A small binder for Leucinostatins biosynthesis cluster protein S, from Purpureocillium lilacinum, faced a chemically mixed surface, with nonpolar side chains lying close to charged ones. Covering nonpolar groups releases water favorably, but covering a charge is costly unless a partner replaces the water it loses. The problem was to satisfy both with one short chain.

Target sequence: MTLYFAYPNAESGDCKCLGLIFFVKDYYGEKVFPPIGCVGITQFENQASKTNYFSNVDKARSLQKRFMEEAGVDVVGRVKALLQSIVPPGLPVRLAQEDGKSYFAGLLRLINSSALIHADYGPFDGPGWEIGAIKAQLTWNILLKEVRGGESVVYNRFWKGKEDDDKYRDVTKSYGYSRDVIDGCESKKIAPIVGQIALFNPRNFHEVLAIENPEKVSRYTFSSFIGYLPPTAPEGPAIILWS

Starting binder sequence: SIKEKKKRFLFDMLVSIDADDDESEEDREQLKDIWNNDGDGDDDFDDDDDGFDTYTVLYIDLDLD

All structures and effects on binding were computational judgments of a modelled interface, not measurements. Each mutant was made from the working design, the best binder up to that point, and every mutation was in the binder.

## Mutant 1: positions 35, 55 and 59

W35→F, Y55→A and Y59→I left predicted binding about the same. They trimmed aromatic side chains in the second helix, third helix and strand, respectively. Neither binder could be placed reliably on the target, and the start remained the working design.

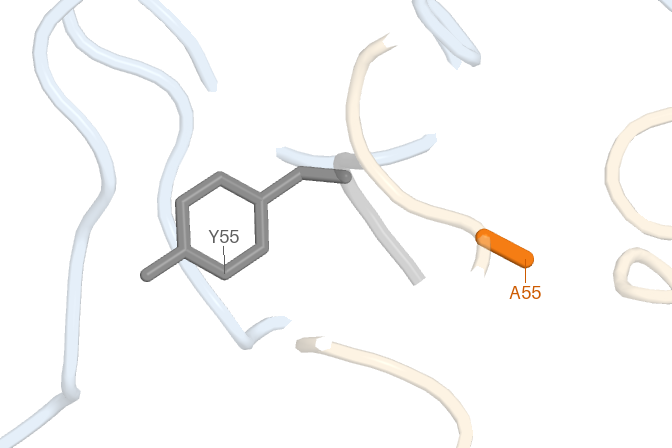
Y55→A, with the old binder overlaid on the new pose, the old side chain gray and the new orange; target residues, blue in other close-ups, were too distant to draw. Only one of the repeated predictions is pictured each time, with dashes for its possible hydrogen bonds; the discussion ignores those that don't recur across predictions.

## Mutant 2: positions 35, 57 and 59

W35→F and Y59→I, now with V57→K, gave neither a better nor a poorer predicted binder. The positive charge added before the strand brought no dependable binding geometry, and the mutations were dropped.

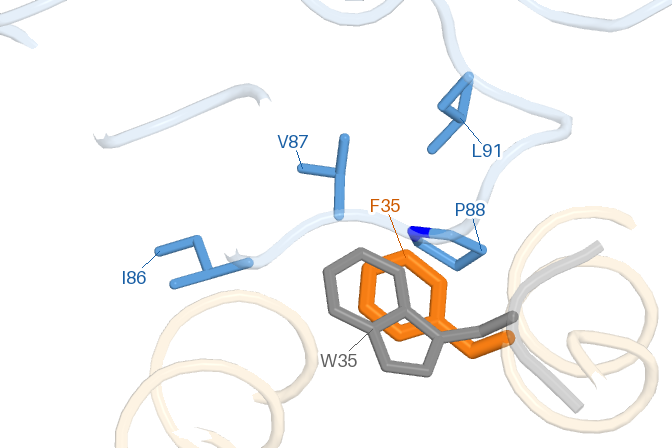
W35→F beside target I86, V87, P88 and L91.

## Mutant 3: positions 16 and 62

With the loop mutations S16→A and L62→F, the binder was predicted to bind much as before. Removing a hydroxyl and adding a ring left its placement uncertain, and neither was kept.

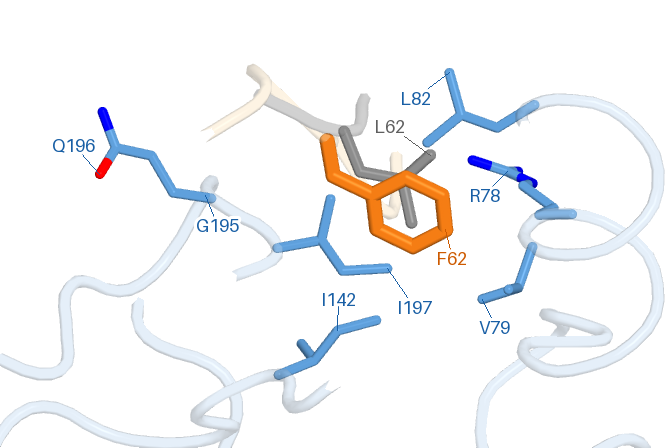
L62→F among target R78, V79, L82, I142 and I197.

## Mutant 4: positions 8, 20 and 51

R8→E, D20→E and G51→D made no appreciable difference to expected binding. Binder E20, in the loop after the first helix, lay against target F158 and formed a salt bridge with target R203, while binder E8 and D51 found no lasting partners. Plausible contacts alone did not make a better design, so the start was retained.

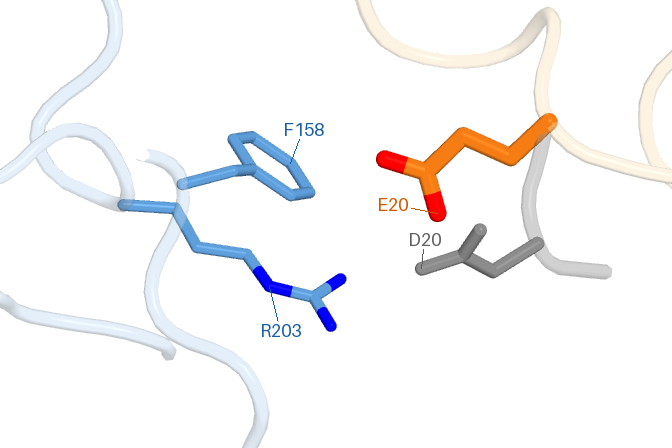
D20→E near target F158 and R203, with the old binder overlaid on the new pose.

## Mutant 5: positions 7, 21 and 62

K7→R, D21→E and L62→F produced a better predicted binder, which became the working design. Unlike the start, it had a defined placement. Binder F62 nestled among target R78, V79, L82, I142, Q196 and I197, a largely nonpolar pocket suited to a ring, and made a backbone hydrogen bond with target G195. Binder R7 touched target I86 and hydrogen-bonded to its backbone, whereas binder E21 had no consistent contact. Since L62→F had not helped in mutant 3, the ring alone could not be credited.

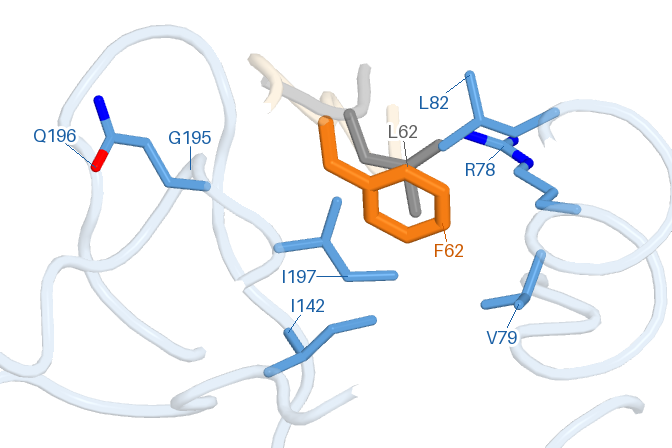
L62→F with target R78, V79, L82, I142 and G195 to I197.

## Mutant 6: positions 6, 11, 15 and 62

K6→R, F11→L and V15→A in the first helix, with the reversal F62→L, left expected binding level and were discarded. Binder R6 only grazed target I86, and binder positions 11 and 15 stayed out of contact. Binder L62 kept the backbone bond and still reached target R78, I142 and I197. Leucine apparently served adequately, although new contacts elsewhere may have compensated.

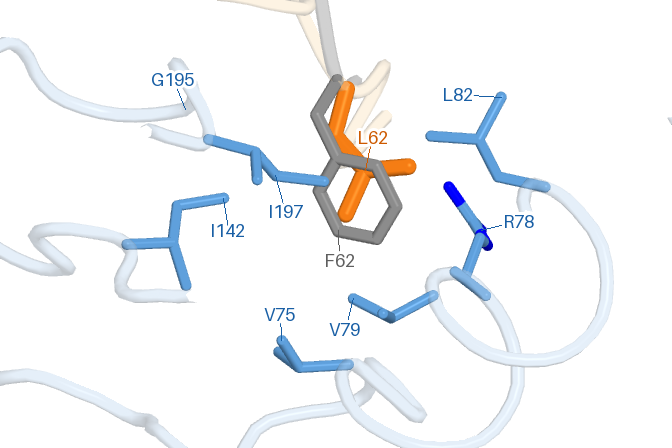
F62→L among target V75, R78, V79, L82, I142 and I197.

## Mutant 7: positions 55 and 59

Y55→A with Y59→I was predicted to bind worse and was rejected. Binder Y55 had covered target V154 to N156, E186 to K188 and N204, hydrogen-bonding to E186. Binder Y59 had rested on target I190, Q196 and A198 and bonded to the backbone of target A191. Without the tyrosines, the binder's placement became unreliable, perhaps because neighboring supports were removed together.

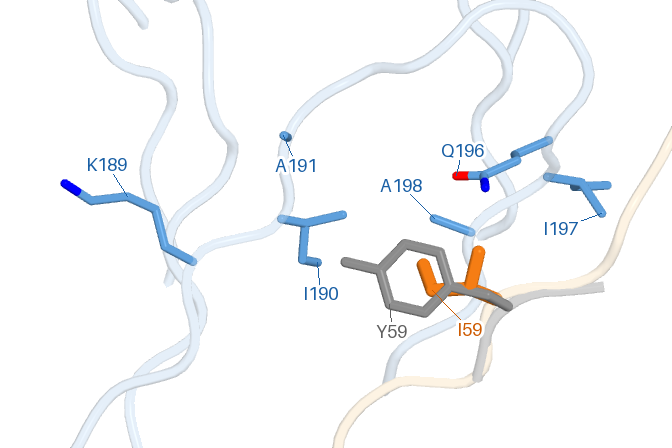
Y59→I near target I190, A191, Q196 and A198.

## Mutant 8: positions 6, 57 and 59

The mutant carrying K6→Y, V57→E and Y59→I was expected to be a stronger binder, and all three mutations were kept. Binder Y6 and E57 retained their predecessors' partners, target I86 and I190 respectively. Binder I59 still met target Q196 and A198, so the tyrosine's hydrogen bond was dispensable here. Binder R7 traded its hydrogen bond for contact with target P88, and binder L14 reached target A136. Improved packing was a plausible cause, but no mutation was isolated.

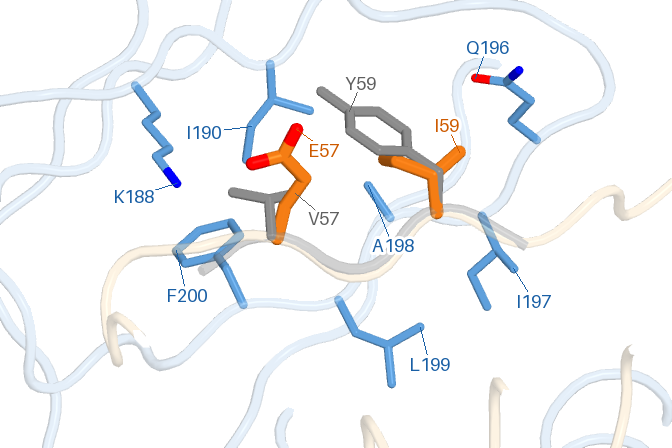
Y59→I and V57→E near target K188, I190, Q196 and A198.

## Mutant 9: positions 16 and 65

Predicted binding held steady with S16→A and D65→F. Unlike the aspartate, the binder's terminal F65 reached nonpolar target V73 and L144, while binder A16 lost a faint contact with target F158. Elsewhere, a salt bridge to target R203 appeared as one to target K188 vanished. The working design stood.

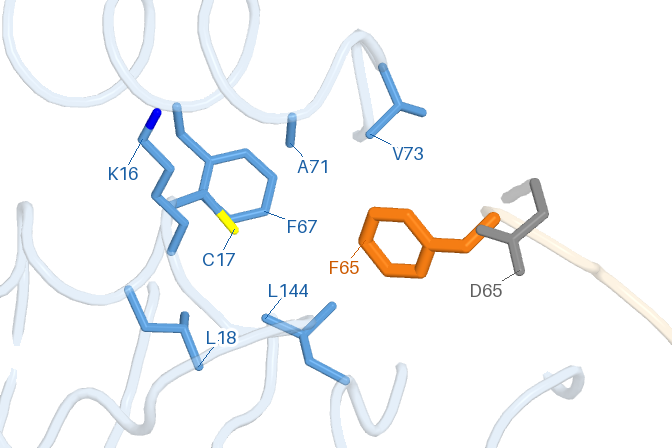
D65→F near target F67, A71, V73 and L144.

## Mutant 10: positions 27 and 35

D27→T and W35→F, both in the second helix, gave a better predicted binder and were carried forward. Binder T27 gave up a salt bridge with target K135 but stayed against it and added target Y228. Binder F35 touched only target P88, where tryptophan had also reached V87 and L91. Binder M13 gained target L199, and binder R7 regained its hydrogen bond. The helices may have settled more comfortably, outweighing the lost contacts.

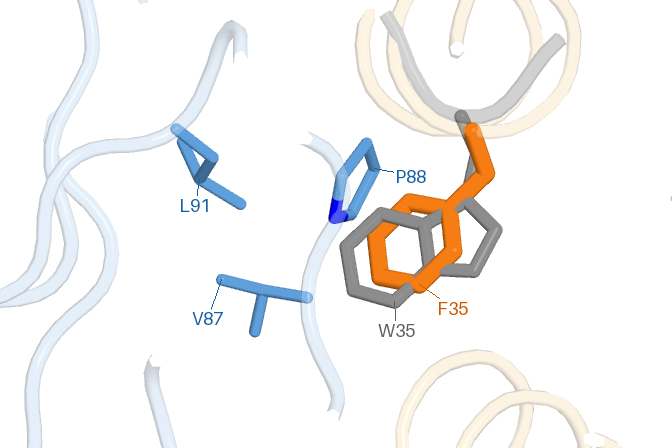
W35→F beside target V87, P88 and L91.

## Mutant 11: positions 3, 14, 30 and 55

K3→I, L14→W, Q30→E and Y55→H made a far poorer predicted binder and were dropped. Binder I3 settled against target S85, and binder E30 hydrogen-bonded to target Y228, but binder H55 lost the tyrosine's contacts. Binder W14 spread beyond target L138 onto A136, Y228 and I239, while binder I17 left target A136 and binder E23 lost its salt bridge to target K135. The bulky indole may have displaced that loop.

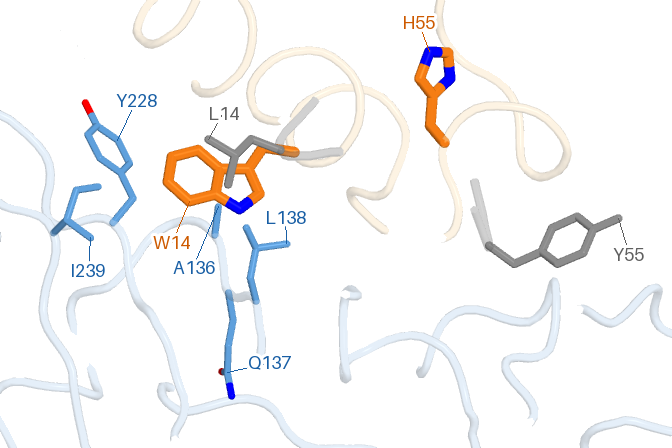
Y55→H and L14→W, with target A136, L138, Y228 and I239 and the old binder overlaid on the new pose.

## Mutant 12: positions 16, 19 and 56

With S16→A, A19→D and T56→S, the binder was expected to be about equally strong. Binder A16 remained peripheral, binder D19 gained a salt bridge with target R203, and binder S56 preserved the hydrogen bond to target K188. Losses at target I86 and R78 possibly offset the gain, and nothing was kept.

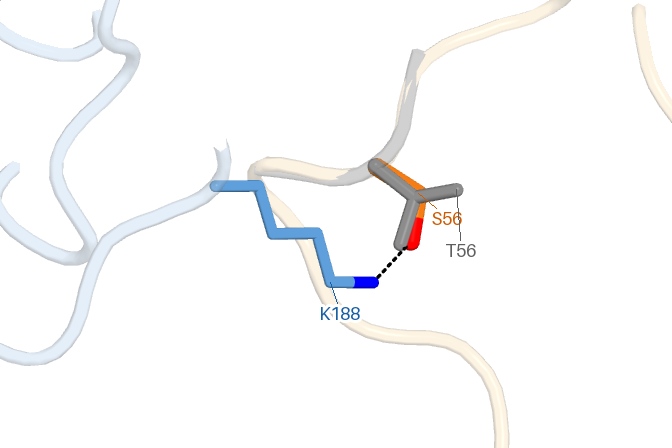
T56→S beside target K188.

## Mutant 13: positions 6 and 38

After Y6→M and D38→W, the design was predicted to bind far worse, and both were discarded. Each new side chain touched more: binder M6 added target L82, and binder W38 extended from target P88 to V87 and P89. However, despite finding other partners, binder M13 lost target L199 and F200, and binder L14 lost target L138. The local gains seemed to come at the cost of the first helix's seating.

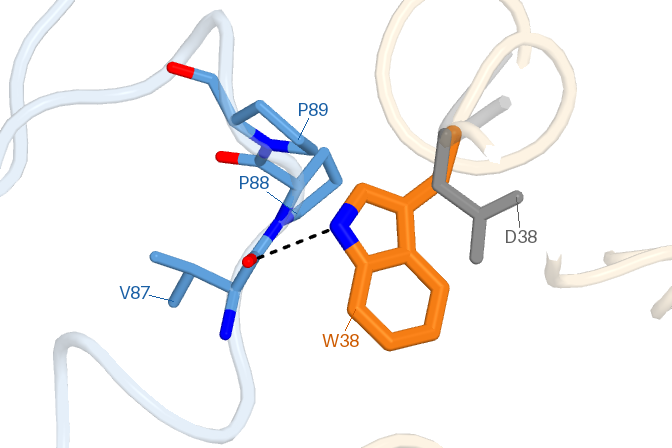
D38→W against target V87, P88 and P89.

## Mutant 14: positions 18, 34 and 61

A much weaker binder was expected from D18→Y, I34→K and D61→Q, which left no reliable placement and were rejected. Binder D18 and D61 had only brushed the target, whereas binder I34 had sat against target L91, Y228 and P237. Putting a charge into that nonpolar patch was the likeliest problem, though it was not tested alone.

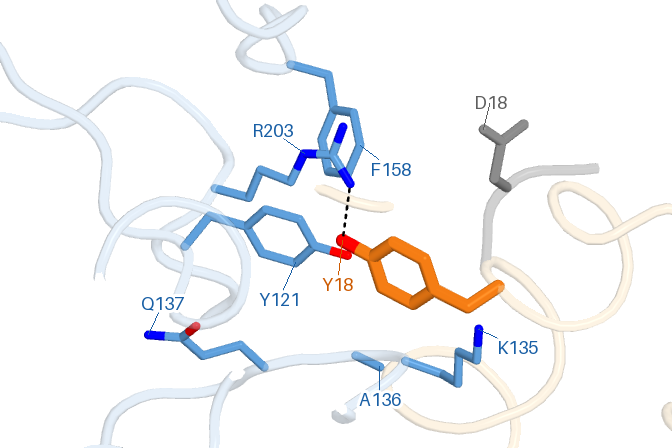
D18→Y near target Y121, K135, F158 and R203, with the old binder overlaid on the new pose.

## Mutant 15: positions 30, 55 and 64

Q30→D, Y55→A and L64→D scarcely changed predicted binding and were not adopted. Binder D30 stayed on target P231, but binder A55 lost the tyrosine's patch and binder D64 let go of target V73, V75 and R78. Binder F52 gained target Y155, perhaps standing in for the missing ring. The contacts did not fully explain this tolerance.

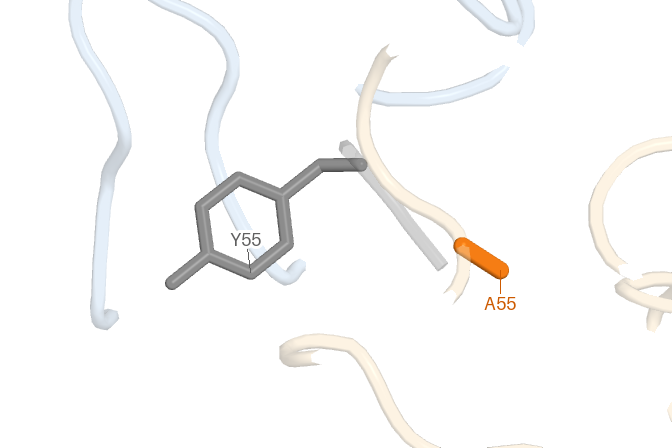
Y55→A, with the old binder overlaid on the new pose and no target residue near enough to draw.

## Mutant 16: positions 30 and 65

Q30→D with D65→F was a slightly better predicted binder and became the working design. Binder D30 still touched target P231, binder F65 gained target G13 and V73, and binder L64 reached target I142. A more nonpolar tail may have helped, although each mutation had already appeared in a neutral combination.

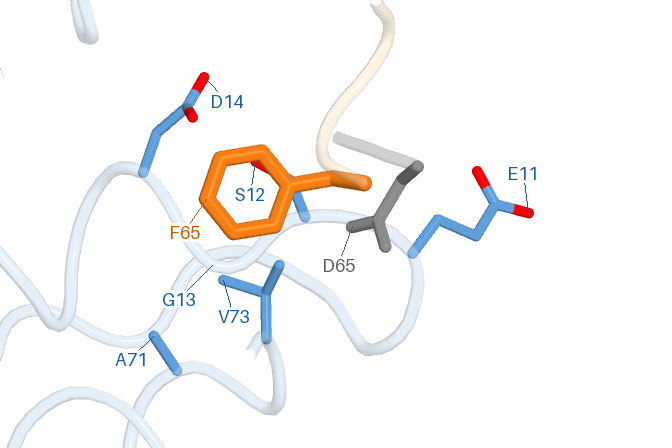
D65→F near target G13, A71 and V73.

## Mutant 17: positions 20 and 23

D20→E and E23→D were predicted to leave binding essentially unchanged, and the working design stayed. Binder position 20 still lacked a regular partner, and the shorter binder D23 maintained the salt bridge with target K135. Either acid's length apparently sufficed.

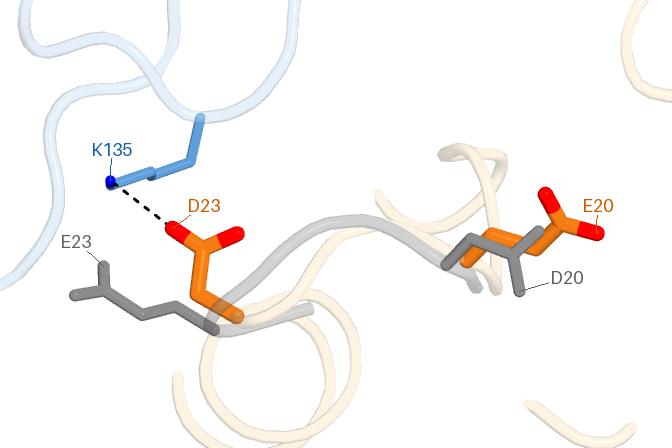
E23→D and D20→E, with target K135.

## Mutant 18: positions 20, 54 and 56

D20→E, T54→K and T56→S yielded a comparable predicted binder, which was set aside. Binder E20 remained free, binder K54 lost threonine's glancing contacts, and binder S56 only skimmed target K188 instead of bonding to it. These polar contacts of the third helix seemed to contribute little.

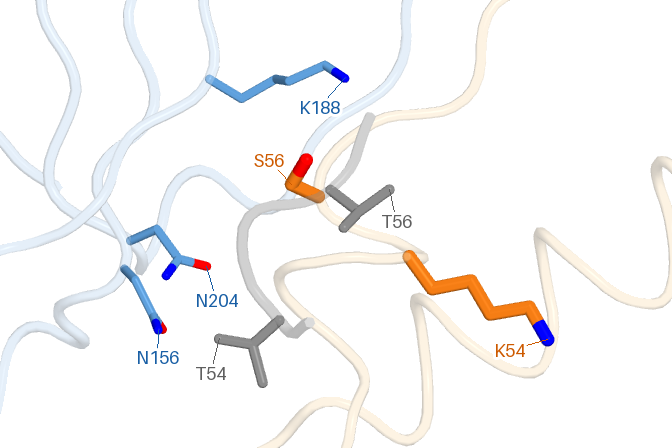
T56→S and T54→K near target N156, K188 and N204.

## Mutant 19: positions 9, 20, 55 and 56

With F9→Q, D20→E, Y55→A and T56→S, the design was predicted to bind better, and all four were kept. Binder positions 9 and 55 made no persistent contact, and binder E20 and S56 only light ones. Target K188 switched its salt bridge from binder D53 to E57, and binder F52 occupied most of the tyrosine's former patch. That arrangement might explain why Y55→A was tolerated here but not in mutant 7, though the source of the gain remained unresolved.

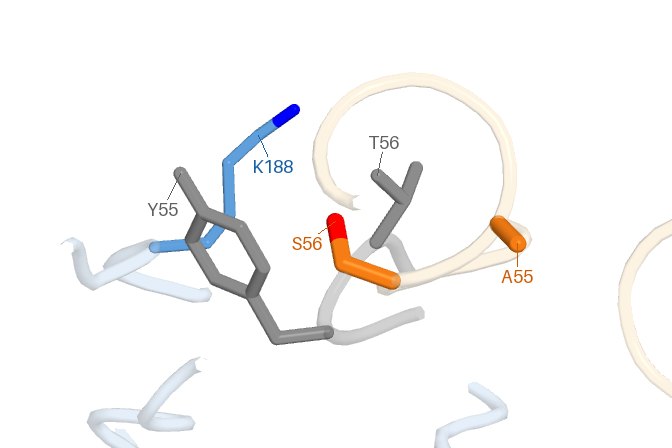
Y55→A and T56→S, with target K188 and the old binder overlaid on the new pose.

## What the target favored

Mutant 19 was the best design overall and a far better predicted binder than the start, although its interface was modelled with only moderate confidence.

Final binder sequence: SIKEKYRRQLFDMLVSIDAEEDESEETREDLKDIFNNDGDGDDDFDDDDDGFDTASELIIDFDLF

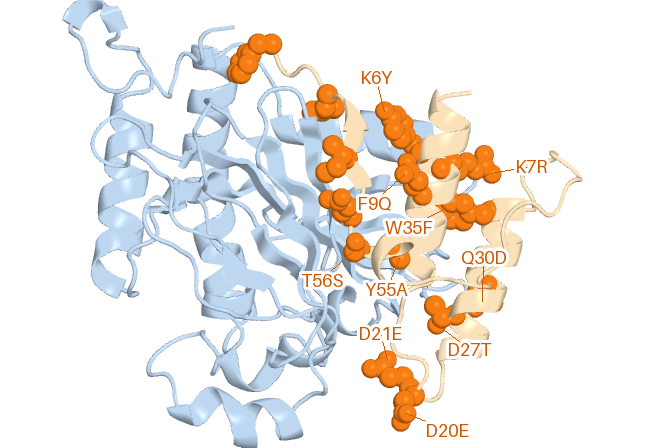
The final complex, with the target pale blue, the binder pale orange and side chains differing from the start as orange spheres.

The predictions favored nonpolar packing along the first two helices. Binder Y6, R7 and L10 gathered on target I86, while medium-sized binder M13 and L14 together covered target L138, L199 and F200. Small, neutral binder T27 and aliphatic L31 and I34 met target Y228, and binder F35 rested on target P88.

They also favored a hydrophobic strand and tail. Binder L58, I60 and F62 paired their backbones with target L199, I197 and G195, with phenylalanine or leucine at binder position 62 occupying the pocket by target I142. Nonpolar binder L64 and F65 offered at most a modest benefit. An aromatic ring, from binder position 52 or 55, suited the patch around target Y155. At the rim, acidic binder D18, E21, E23 and E57 complemented target K160, R203, K135 and K188, respectively.

The predictions disfavored combinations that put tryptophan at binder position 14 or 38, or lysine at 34, though none was tested alone. Overall, they favored preserving the fit of the helices and strand over simply adding bulk or salt bridges.